The target was an archaeal aminotransferase class V domain-containing protein.

Target sequence: MEGDFFVTDILSVQRLRAIARDEIMKWSKGTVYPASGSSKYSDSSSMAIEEARQKIESLLPGGNIWFTSGPDEAANWAIKGLAAAQRRKGNKSIATSDSHLSILNAIRSIQGDGEVVSSATSAINIETGVLLNIHEWSQNVQENYPHARRIIDARGAIGRIELEPLTRHSDAIILDSETSGGPSGVGALWIRTGVRIEPLIHGSGQERGRRSGTVPVGLVRAFAAACNEAELNRIKNTELWNNHHSRLEETIRSAGGIVHGETEPRAPGITCASIPGDFAEIRIQYLEEKGIIASPASGCSSTAGKPSHVLTSMGIDADTAMRSLRFSLPEDTNSSDLERLLEALQN

Starting minibinder: HPDIDEFDRLSKRVLALYERYAARNEQARVYAKVLRRNRRKARALERWFDANPDDPEVQDNVLGQIRRALKIAYHKRDQYAEVVRQIRRERRRR

Structure prediction before any mutation:
């Protein structure tokens, strides 16, 4: 599937950064010693992991990060581990209705109906790009639920928004690797210094006793390298994405389409829109015939046949949701590929 | 289940209509591909549905997917006359 295809949704179709690939290759081509071993070569693995941790922590002052297998594990850990640590104060967790399903379903799984001990939201809604007013949300949580821990899902945030402000308004931050151009199979949970969290995954006590399982050195280093490069490119990418996505959204409106969330502040480089005519499933195939790879707005929720819970929470009707696509253009989108997409959307 | 049976009947008819023009019209070819894929998926969903008669979550999941596919098939059935008119206009220009 490589070569001439133009991928238009990097939030669904991973584009691994060269520096991330290089780290994976470096740590895959020889003997990789577990960091918890007693050999001097395990010291090299331990140092490599700590360097990766420090790179990510430099973006998020005031706390520590713990590596996970991905953002879904981090979300489950934040919800379940903070609730366990707060069990004397209550047992209920809440979240904004447009939160990621990993958060909503983790909350549902613990079935608490007592006092609220945590509240979750997203820094960016990954489907629509809509930015939540994190300060106002955090203030409302503190006013209404004074014992609640504040959880921010930062999927899609690295390379798109400033991260340091998230640390001022949260006790825990969920981090993914893929949306910053890192590998799958790794993620992280940031916890504010002094906040207690119970382990989710028990065992031999890796990650300083907080999360068990041998840490994949190559993946965590690739993750950190991707985060660093995404942040270094953030301002340049914002300018590029604002230019390209403004043209895209204008073309969609000219075709009679609607850009969802257009009256709200939005992160750069994410457009969720519906266009009249064929349902997204058909339009995606039509675009594929032209060498253009597109995604439905709802992503994986189409596997159950149900409308996007995000678009539904915005009051979008089912037919419009079924016509909705998400565009998140690559950092290296050239004018020729953009023009191909714009022309294909007008037909 | 009636929705599963309806999708099988409708999609078979609509596929036959669009396949007539698939070799020479891109719209017809694209939709025929989508419909063939949805028919294969529906057969797998029906087997899963039939294997789990007492599981309401499986039943709801399968019927949700079938009803979505039905909506698409009805929409393309309704568009067929317009697609044929467009094909005929394009032939005259060639």
């Amino acid at each position: 599937m490589e070569g001439d295809f133009f991928v238009t949704d990097i939030l669904s179709v991973q584009r691994l950064r060269a520096i991330a690939r290089d780290e994976i290759m470096k740590w895959s081509k020889g003997t990789v010693y577990p960091a918890s071993g007693s050999s001097k070569y395990s010291d090299s693995s331990s140092m490599a992991i700590e360097e990766a941790r420090q790179k990510i922590e430099s973006l998020l002052p005031g706390g520590n990060i713990w590596f996970t297998s991905g953002p879904d594990e981090a979300a489950n850990w934040a919800i379940k581990g903070l609730a366990a640590a707060q069990r004397r104060k209550g047992n209920k967790s809440i979240a904004t209705s447009d939160s990621h399903l990993s958060i909503l379903n983790a909350i549902r799984s613990i079935q608490g109906d007592g006092e609220v001990v945590s509240s979750a939201t997203s820094a960016i809604n990954i489907e629509t790009g809509v930015l939540l007013n994190i300060h106002e949300w955090s203030q409302n949580v503190q006013e209404n639920y004074p014992h609640a821990r504040r959880i921010i899902d930062a999927r899609g945030a690295i390379g798109r928004i400033e991260l340091e402000p998230l640390t001022r308004h949260s006790d825990a931050i969920i981090l993914d690797s893929e949306t910053s151009g890192g590998p799958s199979g790794v993620g992280a949970l940031w916890i504010r210094t002094g906040v207690r969290i119970e382990p989710l995954i028990h065992g031999s006590g890796q990650e300083r006793g907080r999360r068990s399982g041998t840490v994949p050195v190559g993946l965590v280093r690739a993750f950190a390298a991707a985060c660093n490069e995404a942040e270094l490119n953030r301002i340049k990418n914002t300018e590029l994405w604002n230019n390209h996505h403004s043209r895209l959204e204008e073309t969609i409106r000219s075709a009679g389409g609607i850009v969802h969330g257009e009256t709200e502040p939005r992160a750069p480089g994410i457009t969720c829109a519906s266009i009249p005519g064929d349902f997204a499933e058909i339009r995606i195939q039509y675009l594929e015939e032209k060498g253009i790879i597109a995604s439905p707005a709802s992503g994986c929720s189409s596997t159950a046949g149900k409308p996007s819970h995000v678009l539904t929470s915005m009051g979008i009707d089912a037919d419009t949701a079924m016509r909705s696509l998400r565009f998140s253009l690559p950092e290296d989108t050239n004018s020729s590929d953009l023009e191909r997409l714009l022309e294909a959307l007008q037909n | 289940h009636p929705d599963i049976d309806e999708f099988d009947r409708l999609s078979k008819r609509v596929l036959a209509l669009y396949e007539r023009y698939a070799a020479r019209n891109e719209q017809a070819r694209v939709y025929a591909k989508v419909l063939r894929r949805n028919r294969r998926k529906a057969r797998a969903l029906e087997r899963w549905f039939d294997a789990n008669p007492d599981d309401p979550e499986v039943q709801d999941n399968v019927l949700g997917q079938i009803r979505r596919a039905l909506k698409i098939a009805y929409h393309k059935r309704d568009q067929y006359a317009e697609v044929v008119r467009q094909i005929r206009r394009e032939r005259r220009r060639r």

All the structures and binding effects here came from prediction, not measurement.

In the first step, with N38L and R68Q installed, the design was predicted to be a far superior binder. On the binder's second helix, N38 had hydrogen bonded to the target's E281, which leucine only grazed. On its third helix, Q68 lay against the target's G305 and M322 just as arginine had, but without the charge. These contacts did not explain the gain, and neither mutation could be credited alone. This design became the current lead.

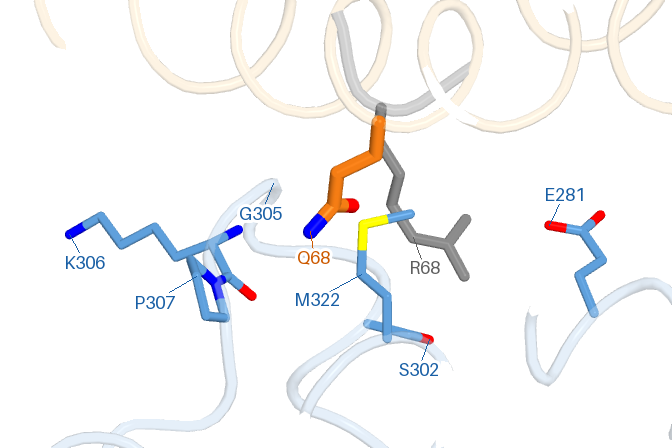
R68Q near the target's G305 and M322, with the old side chain gray, the new one orange and target residues blue. Dashes in these pictures mark polar contacts in a single prediction; the description keeps to bonds found in a majority of the models.

Edited by Q86R and I87E, the current lead was expected to bind much less strongly, so both were dropped. These third-helix positions made no lasting contact with the target before or after. Elsewhere, the binder's Y31 reached the target's D278, while its V34 left the target's E281. The new charges may have disturbed the binder's own fold.

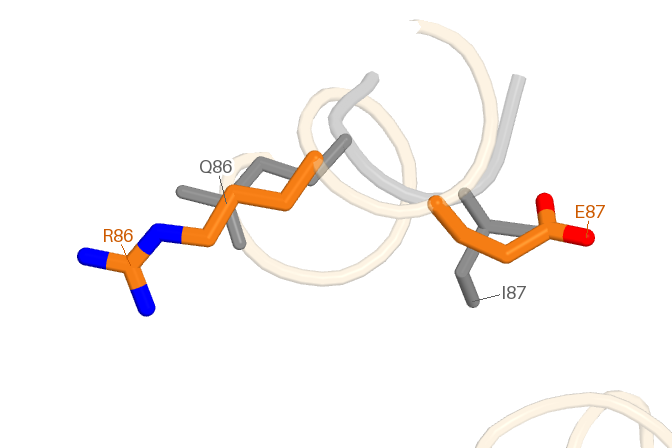
Q86R and I87E, with no target residue near enough to draw.

Under E57D, predicted affinity fell sharply, and the mutation was rejected. The binder's E57, on the third helix, had no persistent target contact, yet the variant could not be placed reliably. Aspartate suits helices less well than glutamate, which may have mattered, but the contacts offered no explanation.

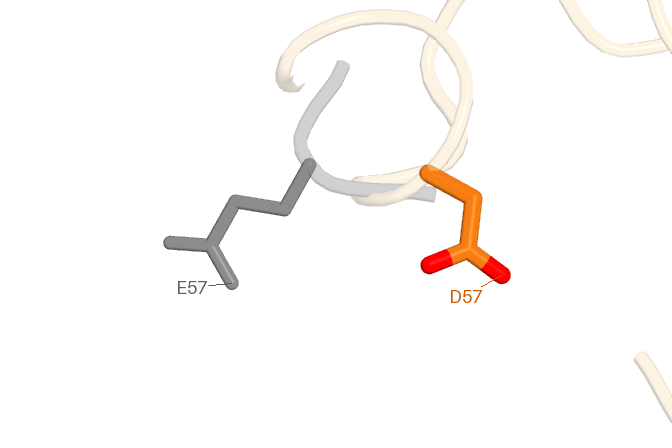
E57D overlaid on the current lead's pose, with no target residue within drawing range.

The next mutation was G64S, and the computed verdict was destabilizing for binding. The binder's third-helix glycine had brushed the target's G305. Serine rested against the target's K306, which also formed a salt bridge with the binder's D60. Added contacts evidently did not guarantee a gain. Perhaps this loop was best approached without a side chain, and glycine stayed.

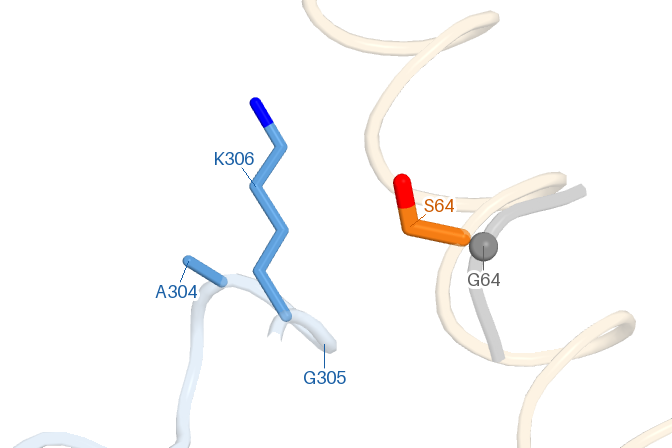
G64S beside the target's A304, G305 and K306.

It seemed that K33A with K71Q left predicted affinity much lower, and neither was kept. Both lysines had formed salt bridges, the binder's K33 with the target's E289 and its K71 with the target's D319. Alanine still touched the target's Q285, and glutamine its F279 and M322, but both bridges were gone. Charge pairing probably mattered, though the step could not say which lysine mattered more.

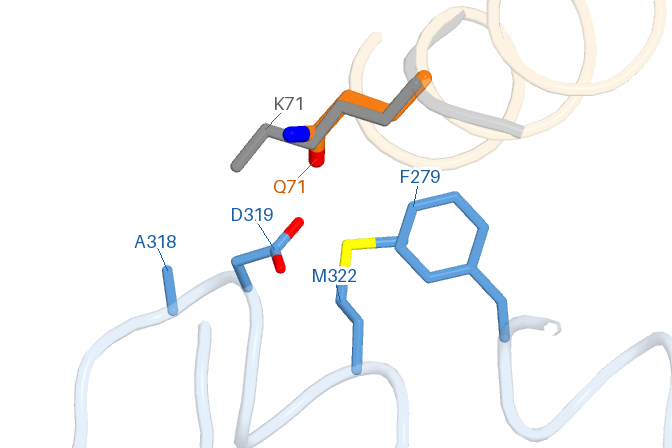
K71Q with the target's F279, D319 and M322.

The bottom line on E26L with V34N was far poorer predicted binding, and the current lead stood. On the second helix, E26 had leaned on the target's Y286 and paired with its K290, while V34 had nestled against its I282 and Q285. The variant had no trustworthy pose. Losing a charge partner or putting a polar amide against isoleucine could each have contributed.

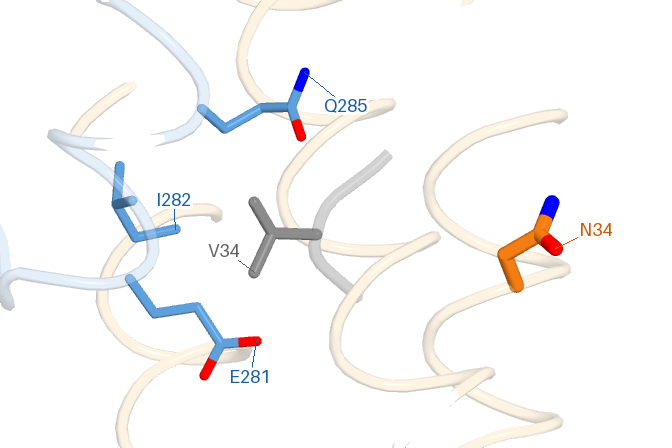
V34N overlaid on the current lead's pose, near the target's E281, I282 and Q285.

With K76I installed, the model gave a far superior binder. On the third helix, K76 had formed a salt bridge with the target's D278 and lain against its I282. Isoleucine gave up the bridge but kept the nonpolar contact. The binder's Y31 and H75 now settled against D278, H75 with a hydrogen bond, while its V34 lost touch with the target's E281. Removing lysine may have freed D278 for these neighbors and better suited the greasy I282. This became the current lead.

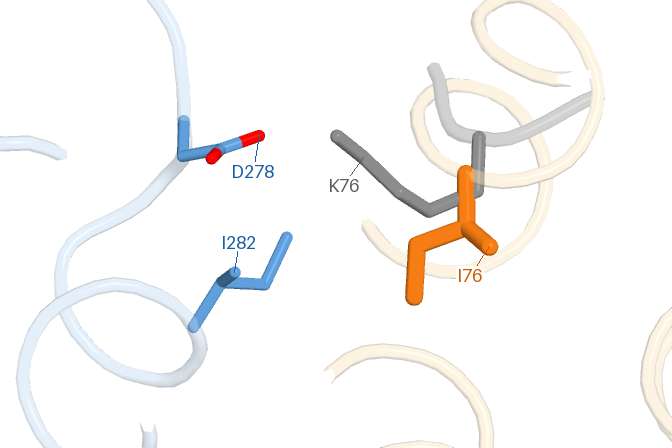
K76I beside the target's D278 and I282.

When edited by E26L and H75Q, the binder was expected to hold the target about as strongly, so the current lead stayed. L26 lost the bridge to the target's K290 but touched its Y286 and E289. Q75 still lay against the target's D278 and F279, trading the hydrogen bond to D278 for bonds to the backbone of G277 and F279. The binder's Y31 also let go of D278. Gains and losses may have cancelled, and E26L being tolerated here cast suspicion on V34N in the earlier step.

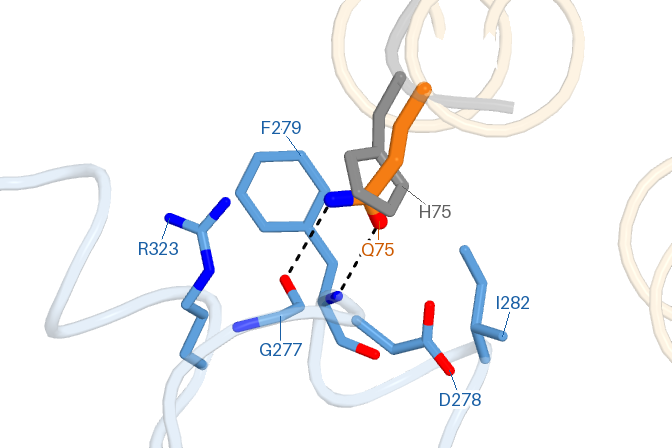
H75Q among the target's G277, D278 and F279.

Under V34F, modelled affinity went down, and valine was retained. Phenylalanine kept the contacts with the target's I282 and Q285, reached E281 and made a backbone hydrogen bond to Q285. However, the binder's R37 switched its salt bridge from the target's E281 to E288, and its E26 came off the target's Y286. The bulky ring seemed to shift how the second helix sat.

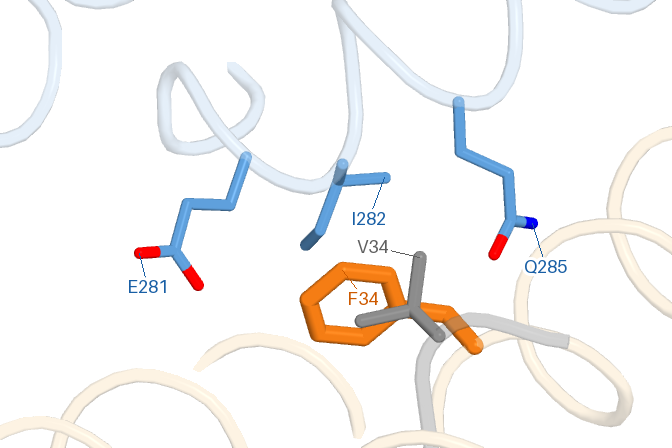
V34F against the target's E281, I282 and Q285.

For R29P with K41E, the predicted verdict was destabilizing for binding, and both were discarded. Proline removed the salt bridge from the binder's R29 to the target's E289 and may have strained the second helix. Further along that helix, K41 had made no stable contact, but glutamate brought a negative charge close to the target's acidic E281. The binder's E26 also lost the target's Y286. Either mutation could have been responsible.

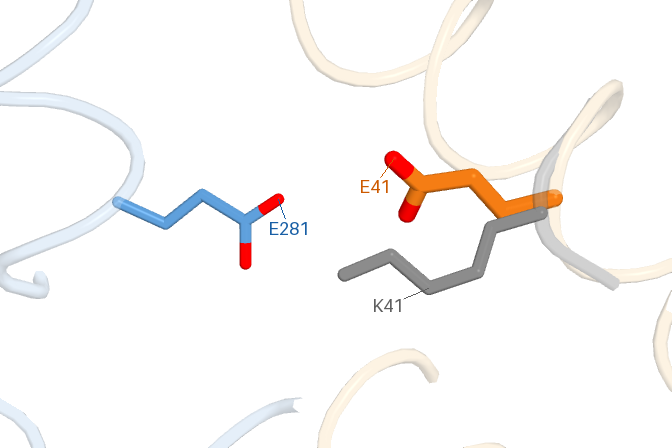
K41E near the target's E281.

Y31M with I76L appeared to leave computed affinity lower, so neither went forward. The binder's Y31 had hydrogen bonded to the target's D278 and covered both it and I282, whereas methionine hardly reached D278. L76 still met I282. Elsewhere, the binder's H75 loosened against D278, and its Q65 lost a hydrogen bond to the backbone of the target's T303. Losing tyrosine's ring and hydroxyl was a plausible cause, though leucine's different shape could not be excluded.

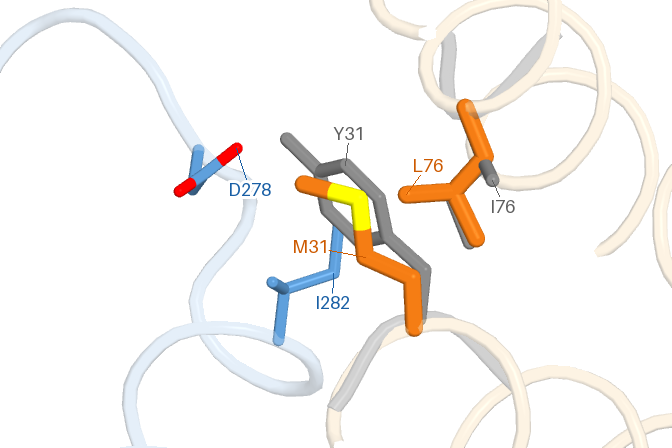
Y31M and I76L with the target's D278 and I282.

For V34L with K41R, the bottom line was poorer predicted binding, and the current lead remained. Leucine touched the target's E281 and I282 but left Q285. R41 gained a salt bridge with E281, while the binder's R37 moved from E281 to E288. That switch had also accompanied V34F, suggesting that larger side chains fitted position 34 badly, although R41 might also have displaced R37.

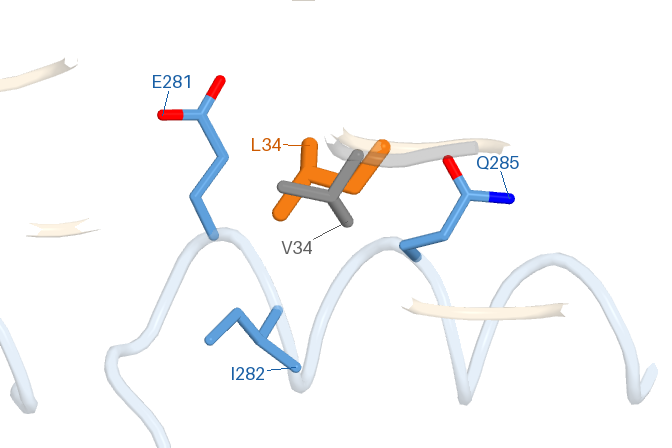
V34L beside the target's E281, I282 and Q285.

With K41R and Q68L installed, the prediction was a roughly equivalent binder, and neither was adopted. R41 again paired with the target's E281, and L68 added the target's K306 to the contacts with G305 and M322. The extra contacts brought no clear benefit. Since K41R was tolerated here, V34L looked the likelier cause of the previous loss.

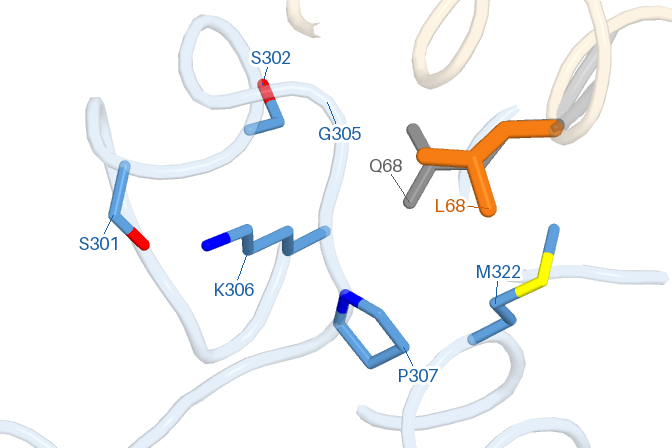
Q68L near the target's G305, K306 and M322.

Edited by E26F, the binder was expected to bind far less strongly, and glutamate was kept. The mutation removed the charge that had paired with the target's K290, beside Y286, and no dependable pose emerged. Because leucine had been tolerated here alongside H75Q, the ring's bulk or shape may have mattered more than the lost charge.

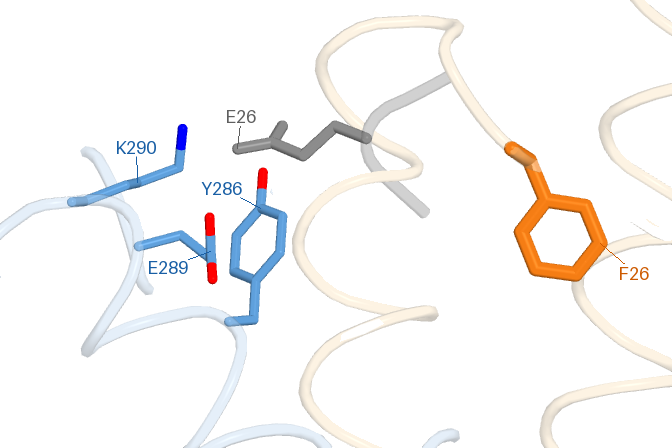
E26F overlaid on the current lead's pose, near the target's Y286, E289 and K290.

Under E26Y with R37E, predicted affinity went down, and the pair was set aside. Y26 lost the bridge to the target's K290, but lay along Y286, E289 and K290 and hydrogen bonded to the backbone of Y286. The binder's Q27 also engaged Y286. A ring could therefore be accommodated, perhaps helped by its hydroxyl. Meanwhile, E37 gave up arginine's salt bridge to the target's E281 and hydrogen bond to Q285. Charge reversal beside an acidic surface was a likely cost, though it was not tested alone.

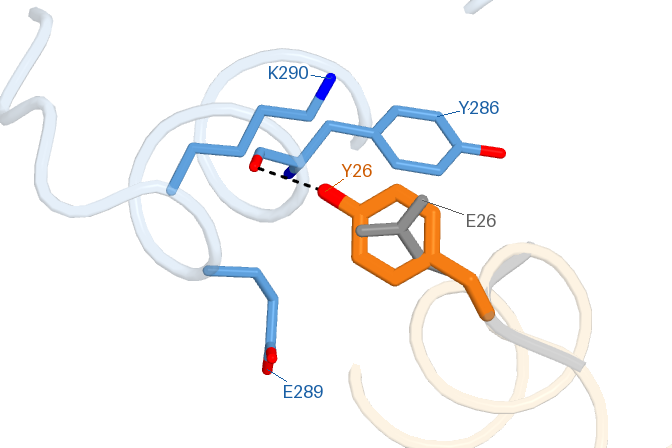
E26Y along the target's Y286, E289 and K290.

It seemed that H75W with I76A left predicted affinity about where it was, so the current lead stayed. Tryptophan kept the hydrogen bond to the target's D278 and spread across G277, D278 and F279, while alanine lost contact with the target's I282. The larger ring may have compensated, or the earlier benefit at position 76 may have come mostly from removing lysine.

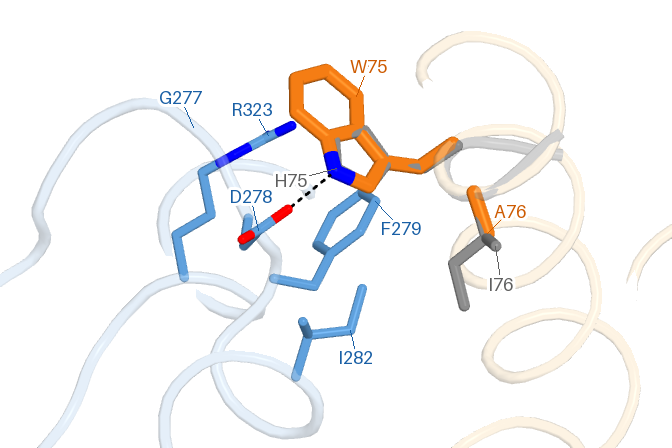
H75W and I76A with the target's G277, D278, F279 and I282.

The best design overall carried N38L, R68Q and K76I. It was predicted to bind far better than the starting design, with a confidently modelled interface.

Final minibinder: HPDIDEFDRLSKRVLALYERYAARNEQARVYAKVLRRLRRKARALERWFDANPDDPEVQDNVLGQIRQALKIAYHIRDQYAEVVRQIRRERRRR

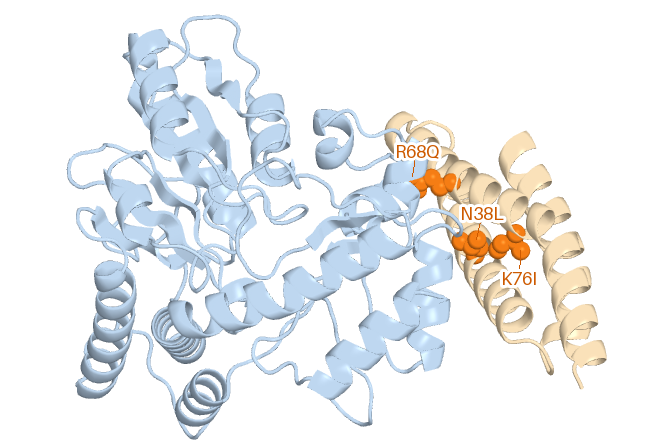
The final complex, with the target pale blue, the binder pale orange and side chains differing from the start as orange spheres.

So what did this target want? The predictions favored a nonpolar core around its F279, I282 and M322, supplied by the binder's Y31, V34, I72 and I76. Compact valine did best at position 34, and isoleucine clearly beat lysine at 76. Beside that core, they favored hydrogen-bond donors for the target's D278, with tyrosine at binder position 31 and histidine at 75, where glutamine and tryptophan were tolerated in paired mutations.

Around the edge, they favored complementary charges: the binder's R29 and K33 for the target's E289, R37 for E281, K71 for D319 and, less strictly, E26 for K290. Against the target's loop and neighboring helix, the preferred design had G64, Q65 bonding to the T303 backbone, and an uncharged residue at 68, which arrived together with L38.

The predictions argued against larger or polar residues at binder position 34, phenylalanine at 26, serine at 64, proline in the second helix and acids near the target's E281, though several of these warnings rested on paired mutations. They also favored leaving the binder's E57, Q86 and I87 alone, even though these made no lasting contact with the target.